User: The target is a type II toxin-antitoxin system RelE/ParE family toxin from Aquidulcibacter, possibly just one domain of it, and the starting design is a 70-residue minibinder.

Target: MKLSWTHQAFGDREAILDHIARDNAIAAVETDDLIVAAVENLLVFPMMGRLGRVAGTRELVVAKSDYIVAYRLADQHQEVVILCVIHGAQQWPEMME

Starting binder: IRAAVDALIDRINAFLAANDINALDYPELQSIAQELIEIKANGLRGVTPEQVRDLPERFRRFLEEFERAQ

Predicted complex (target, then binder):
């Protein structure tokens, strides 16, 4: 099972970290740790996310946070591709790739 | 023991694929999944006889409750 992060998804992590760290550096690290741990669990349970709002994607709610990870399965479900990370109240990107 | 752990993981993934649920709404399922994640991370070294016996039964009970609630 392989894990890949798109450029967008990696950028989303950095933006989330930077945003939170302006007010609370410990909370920023804790939030990023929750996101990473949730994503790594997909290597055991790739179906843990619900079917996503965009066809062909899934969405994993990151426990103890307000964040959602959008991902897709590739290579006959042997690869998890992390597409983006968004705040649960935000509009889903229309052109997720 | 490996086959039993992998078979349970496969059963849970099949359930999740067949049912569009938010797993956070189901604490028993999350607990079972987390224990299996930890077992896999430790290369099966942390597996206890109680877990091998108990985890499949806990998942079966979860399924019964889930099916009852529809």
């Amino acid at each position: 099972m392989k894990l890949s992060w798109t450029h967008q998804a990696f950028g989303d992590r950095e933006a989330i970290l930077d945003h939170i760290a302006r007010d609370n550096a410990i909370a920023a690290v804790e939030t990023d740790d929750l996101i990473v741990a949730a994503v790594e669990n997909l290597l055991v349970f790739p179906m843990m996310g619900r079917l996503g709002r965009v066809a062909g994607t899934r969405e994993l709610v990151v426990a103890k946070s307000d964040y959602i990870v959008a991902y897709r399965l590739a290579d006959q479900h042997q690869e998890v591709v992390i597409l983006c990370v968004i705040h649960g109240a935000q509009q889903w990107p229309e052109m997720m790739e | 023991i490996r086959a039993a752990v992998d078979a349970l993981i496969d059963r849970i993934n099949a359930f999740l694929a067949a049912n569009d649920i938010n797993a956070l709404d189901y604490p028993e399922l999350q607990s079972i999944a987390q224990e299996l994640i930890e077992i896999k991370a430790n290369g099966l070294r942390g597996v206890t006889p109680e877990q091998v016996r108990d985890l499949p039964e806990r998942f079966r009970r979860f399924l019964e409750e889930f099916e009852r609630a529809q």

Where do they meet?

Advisor: The site runs from the target's helical Asn41 and Val44 through a loop bearing Phe45, Pro46, Met47, Met48, Arg50 and Leu51, and takes in Arg58, Val61 and Ala63. The binder covers it with its first two helices and the loop between them. Every structure and effect here is a computational prediction, with no binding measurements behind it. Each mutant is compared with the template, the best design so far, and all edits are to the binder.

User: The first mutant changes asparagine 13 to leucine and asparagine 22 to isoleucine. Asn13, in helix 1, hydrogen-bonds to the target's Val44 backbone and touches Phe45, while Asn22, in the loop, rests on target Arg50. What happens?

Advisor: It scores far below the template, and the binder cannot be placed reliably. Leucine's side chain cannot form that hydrogen bond, which may matter, though either edit could be responsible.

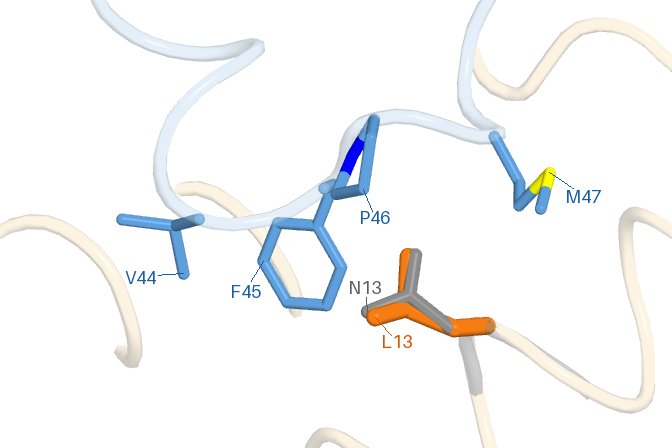
Asparagine 13 to leucine, overlaid on the template's pose near target Val44 to Met47, with the old side chain gray, the new one orange and target residues blue. Only one of the repeated predictions is pictured each time, with dashes for its possible hydrogen bonds; the text goes by what most predictions agree on, which may be fewer bonds.

User: What about leucine 16 to phenylalanine? Leu16, in helix 1, lies against the target's Met47 and Met48.

Advisor: Predicted affinity is higher, and this becomes the template. Phe16 keeps both methionines and reaches target Phe45, while binder Asn13 and Asp20 gain hydrogen bonds with Met47 and Arg50. The broad ring probably fills this hydrophobic patch better.

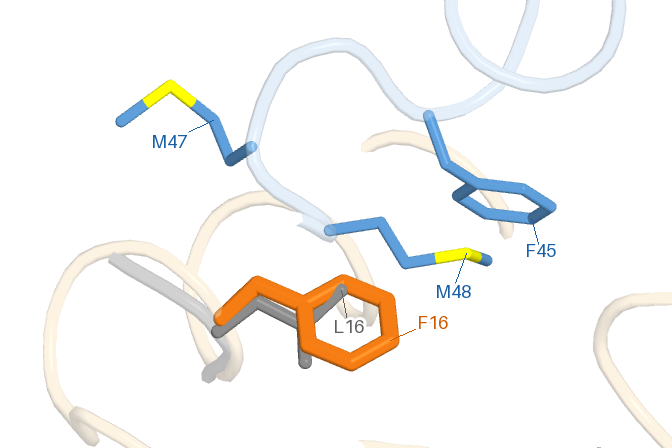
Leucine 16 to phenylalanine, with target Phe45, Met47 and Met48.

User: Next come phenylalanine 16 to histidine and aspartate 20 to tyrosine. Phe16 covers that patch, and the loop's Asp20 forms a salt bridge with target Arg50 and a hydrogen bond to the Leu51 backbone.

Advisor: The pair is predicted to destabilize the complex greatly. His16 loses target Phe45, and Tyr20 merely touches Leu51. A more polar ring among methionines and the missing hydrogen bonds could both contribute.

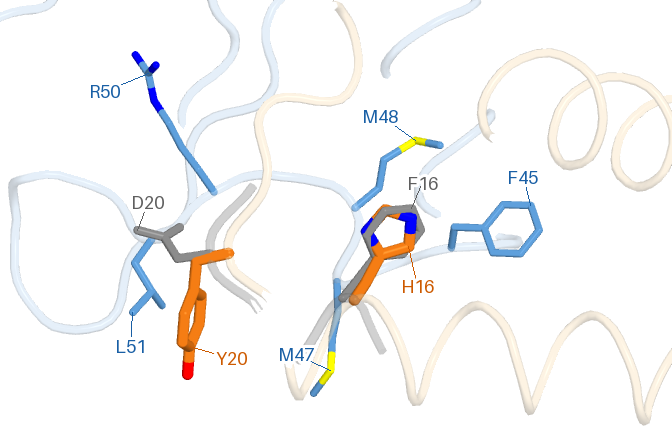
Phenylalanine 16 to histidine and aspartate 20 to tyrosine, with target Phe45, Met47, Met48, Arg50 and Leu51.

User: And isoleucine 37 to leucine? Ile37, in helix 2, sits against the target's Asn41, Val44 and Phe45.

Advisor: That ranks far lower. Leu37 touches the same three residues, but binder Asn13 loses its hydrogen bond to the target's Met47 backbone. The altered branching may shift the fit in this template.

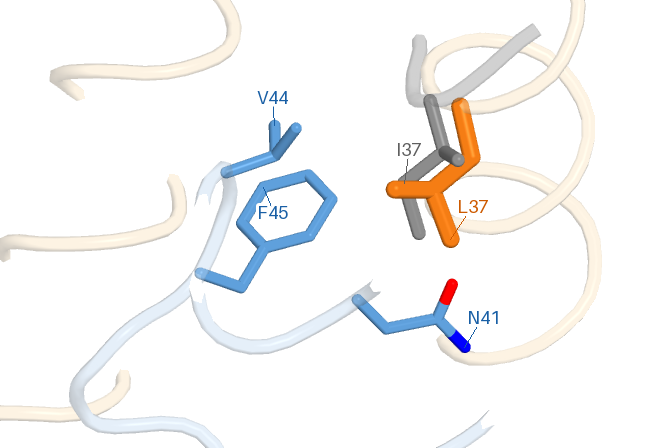
Isoleucine 37 to leucine, with target Asn41, Val44 and Phe45.

User: How about isoleucine 37 to glutamine, facing the same trio?

Advisor: Predicted affinity is much lower. Gln37 touches target Glu40 and Val44, leaving Asn41 and Phe45. Binder Gln34 gains a hydrogen bond to Asn41, but Asn13 loses its bond to Met47. An amide seems a poor match for this largely nonpolar spot.

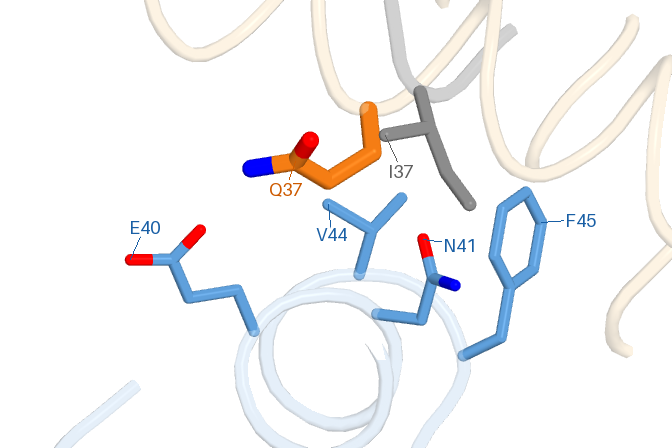
Isoleucine 37 to glutamine, with target Glu40, Asn41, Val44 and Phe45.

User: Take aspartate 6 to glutamate with aspartate 20 to asparagine. Asp6, in helix 1, has no lasting target contact, and Asp20 holds target Arg50 and Leu51.

Advisor: The mutant scores level with the template, which stays. Glu6 makes no lasting contact either. Asn20 gives up Arg50 but keeps the Leu51 backbone bond, suggesting that the salt bridge is dispensable.

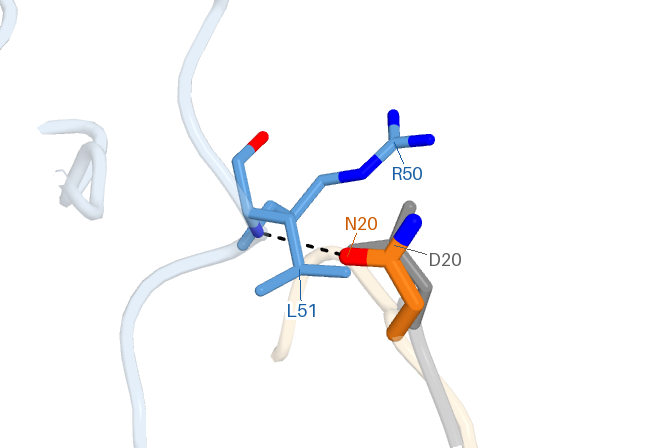
Aspartate 20 to asparagine, with target Arg50 and Leu51.

User: What of alanine 17 to serine with asparagine 22 to histidine? Ala17, in helix 1, touches target Met47, and Asn22 grazes Arg50 and Val61.

Advisor: It scores far below the template. Ser17 still meets Met47, and His22 contacts target Gly49, Arg50, Leu60 and Val61, hydrogen-bonding to the last one's backbone. However, binder Asn13 loses its Met47 bond and Asp20 its salt bridge, so the new contacts may come at the expense of the surrounding fit.

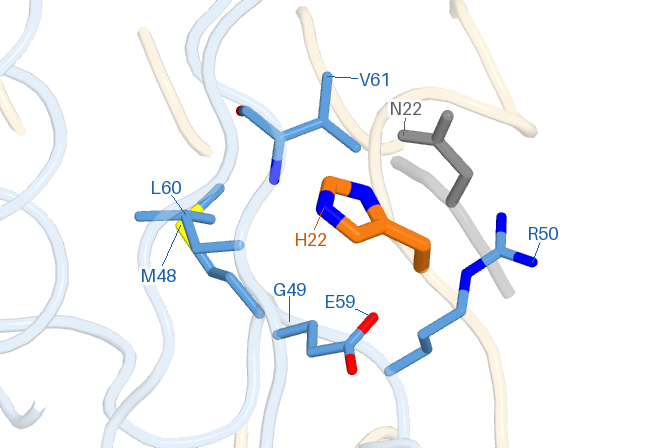
Asparagine 22 to histidine, with target Met48 to Arg50 and Glu59 to Val61.

User: Now alanine 33 to methionine with isoleucine 37 to leucine. In helix 2, Ala33 touches target Phe45, and Ile37 touches Asn41, Val44 and Phe45.

Advisor: Together they are predicted to stabilize the complex, and both enter the template. Met33 reaches target Met48 as well as Phe45, and Leu37 keeps all three partners, though binder Phe16 leaves Phe45 and Ala17 leaves Met47. Since Leu37 alone ranks far lower, Met33 makes the difference, probably by filling space that alanine leaves open.

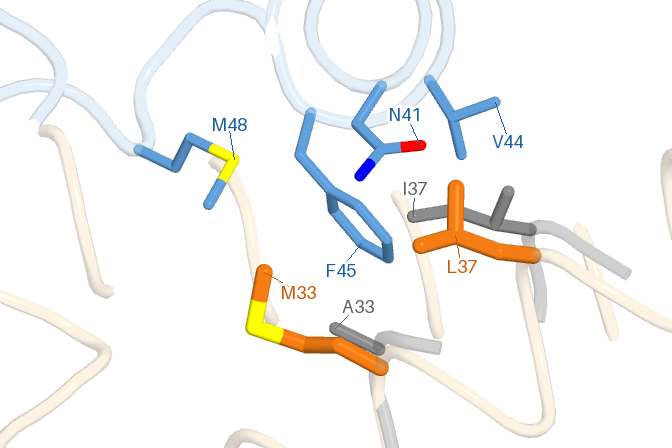
Alanine 33 to methionine and isoleucine 37 to leucine, with target Asn41, Val44, Phe45 and Met48.

User: How do asparagine 22 to glutamine and leucine 37 to glutamine fare? Asn22 leans on target Arg50, and Leu37 on Asn41, Val44 and Phe45.

Advisor: They rank much lower. Both keep their partners, and Gln37 adds a hydrogen bond to target Asn41, while binder Asp20 loses some contact with Arg50. Polarity at 37 is again a suspect, though Gln22 may share the blame.

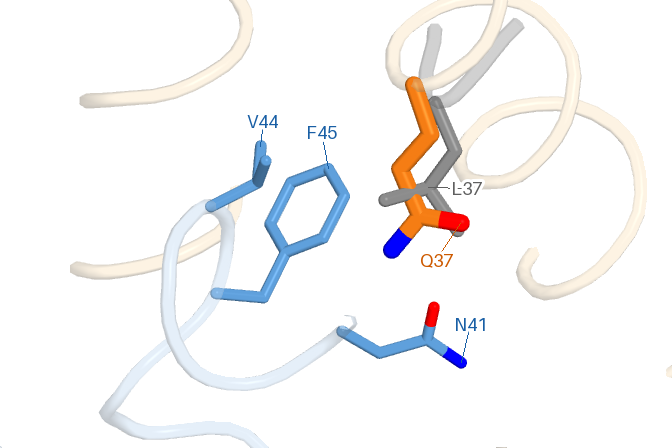
Leucine 37 to glutamine, with target Asn41, Val44 and Phe45.

User: And aspartate 20 to asparagine alone, where Asp20 engages target Arg50 and Leu51?

Advisor: Predicted affinity is essentially unchanged, so Asp20 stays. Asn20 drops Arg50 and retains the Leu51 backbone bond, which a small amide can apparently supply just as well.

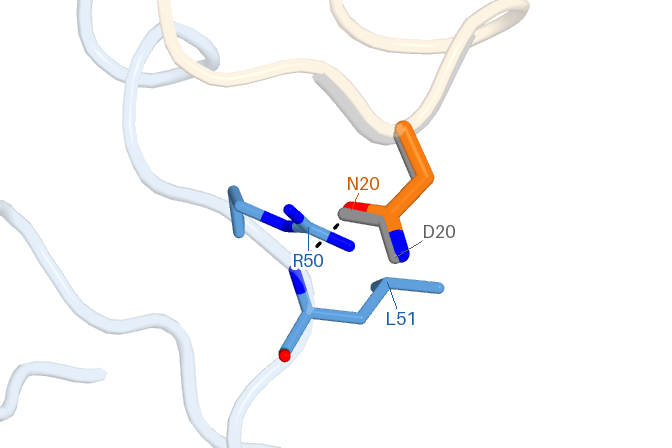
Aspartate 20 to asparagine, beside target Arg50 and Leu51.

User: Consider phenylalanine 16 to tyrosine and leucine 24 to tyrosine. Phe16 touches target Met47 and Met48, and the loop's Leu24 touches Val61 and Ala63.

Advisor: This mutant scores below the template. Both tyrosines keep those contacts, and Tyr24 adds a hydrogen bond to the target's Val61 backbone. The contacts don't explain the drop, though burying a hydroxyl might be costly.

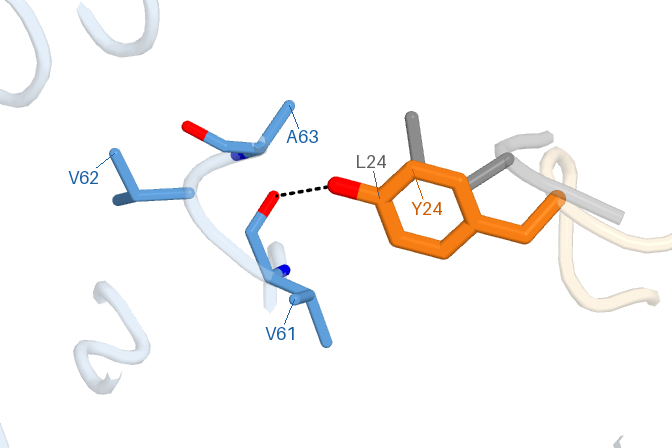
Leucine 24 to tyrosine, with target Val61, Val62 and Ala63.

User: What about phenylalanine 16 to leucine with leucine 37 to phenylalanine? Phe16 rests on the two target methionines, and Leu37 on Asn41, Val44 and Phe45.

Advisor: The swap is predicted to destabilize the complex considerably. Leu16 touches both methionines and target Phe45, while Phe37 trades Phe45 for Glu40. Binder Asn13 loses Pro46 and Met47, despite gains at Ala17, Asn22 and Ala23. The ring may be too bulky at 37, and the swap also undoes a favorable edit at 16.

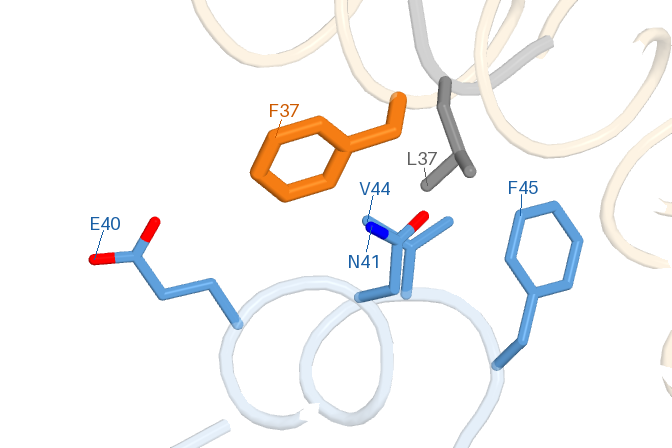
Leucine 37 to phenylalanine, with target Glu40, Asn41, Val44 and Phe45.

User: And alanine 23 to proline? Ala23, in the loop, only brushes target Met48.

Advisor: It ranks about the same and is not kept. Pro23 sits more fully against Met48, so the loop seems to tolerate the rigid ring without gaining from it.

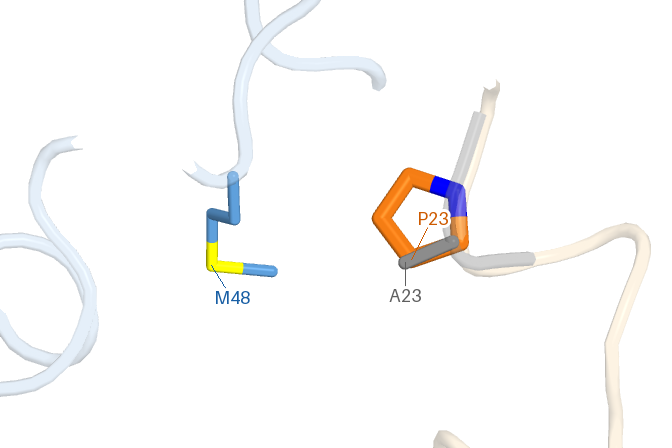
Alanine 23 to proline, with target Met48.

User: Next are proline 56 to alanine and leucine 63 to alanine. Both lie in the binder's helix 3, with no lasting target contact.

Advisor: This mutant scores above the template and replaces it. Neither alanine engages the target, so contacts offer no explanation. Alanine favors helices and may help the binder's own fold, but the two edits cannot be separated.

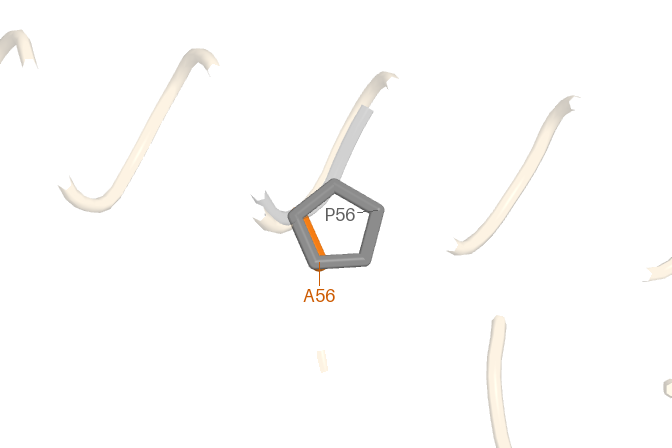
Proline 56 to alanine, with no target residue near enough to draw.

User: What happens with isoleucine 9 to phenylalanine and methionine 33 to phenylalanine? Ile9, in helix 1, touches target Val44 and Phe45, and Met33 touches Phe45 and Met48.

Advisor: Predicted affinity is far lower, and no dependable binding arrangement emerges. One or both rigid rings may overcrowd the space around the target's Phe45.

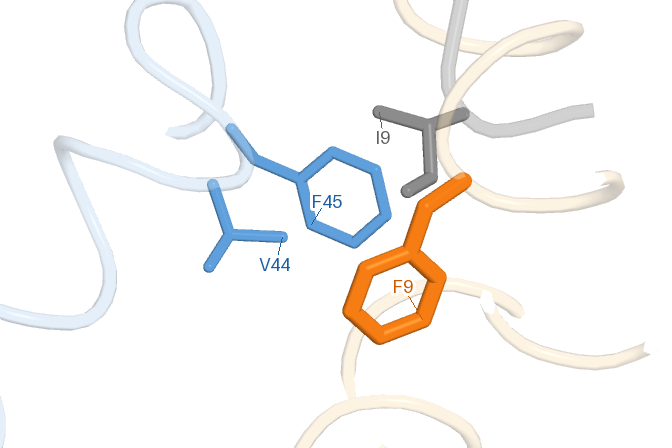
Isoleucine 9 to phenylalanine, with target Val44 and Phe45.

User: How about aspartate 20 to tryptophan with leucine 37 to arginine? Asp20 bonds to target Arg50 and Leu51, and Leu37 meets Asn41, Val44 and Phe45.

Advisor: The pair ranks far lower. Trp20 touches Leu51 but loses both the backbone bond and the salt bridge. Arg37 keeps its neighbors and hydrogen-bonds to target Asn41, yet puts a charge beside nonpolar side chains. Either could account for the fall.

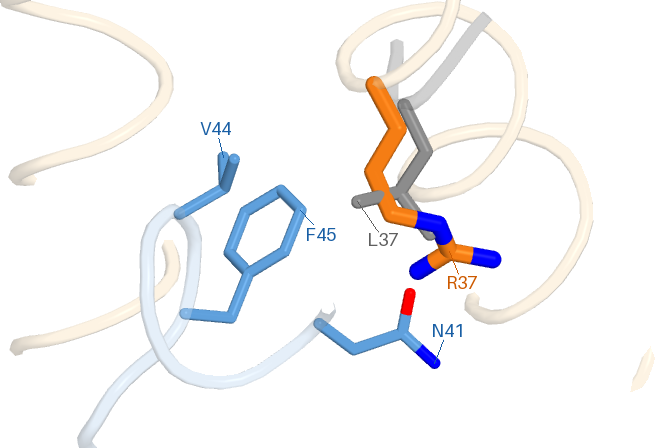
Leucine 37 to arginine, with target Asn41, Val44 and Phe45.

User: And aspartate 20 to asparagine in this template, with Asp20 still holding target Arg50 and Leu51?

Advisor: Again it scores on a par, and the template stands. Asn20 releases Arg50 and keeps the Leu51 backbone bond, so the charge appears optional here too.

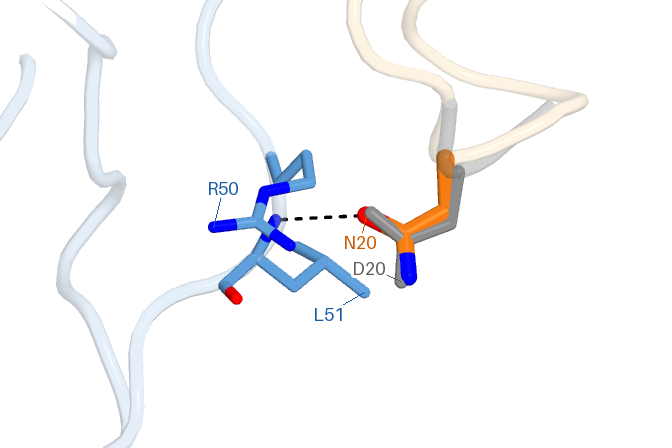
Aspartate 20 to asparagine, near target Arg50 and Leu51.

User: Which design is best overall?

Advisor: The one carrying leucine 16 to phenylalanine, alanine 33 to methionine, isoleucine 37 to leucine, proline 56 to alanine and leucine 63 to alanine. It ranks far higher than the start, with a confidently predicted interface.

Final binder: IRAAVDALIDRINAFFAANDINALDYPELQSIMQELLEIKANGLRGVTPEQVRDLAERFRRFAEEFERAQ

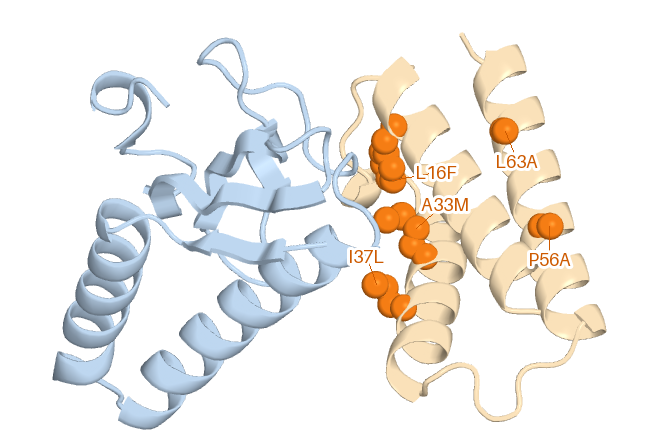
The whole final complex, with the target pale blue, the binder pale orange and the side chains that differ from the start as orange spheres.

User: So what does this target want from a binder?

Advisor: The predictions favor a hydrophobic cradle for the target's Val44, Phe45, Met47 and Met48, built from binder Ile9, Ile12, Phe16, Met33, Leu36 and Leu37. Position 16 does best with a plain aromatic ring, 33 with a long, flexible side chain, and 37 with an aliphatic one, though leucine there is favored only alongside Met33. Binder Leu24 covers the target's Val61 and Ala63.

Small polar side chains complete the interface: binder Asn13 bonds to the target's Val44 and Met47 backbones, aspartate or asparagine at 20 bonds to that of Leu51, and Asn22 rests on Arg50.

The predictions disfavor glutamine at 37. With less certainty, because these edits come in pairs, they also disfavor replacing Asn13 or Asn22, polar rings at 16, arginine at 37, and aromatic bulk at 9, 20, 24, 33 or 37.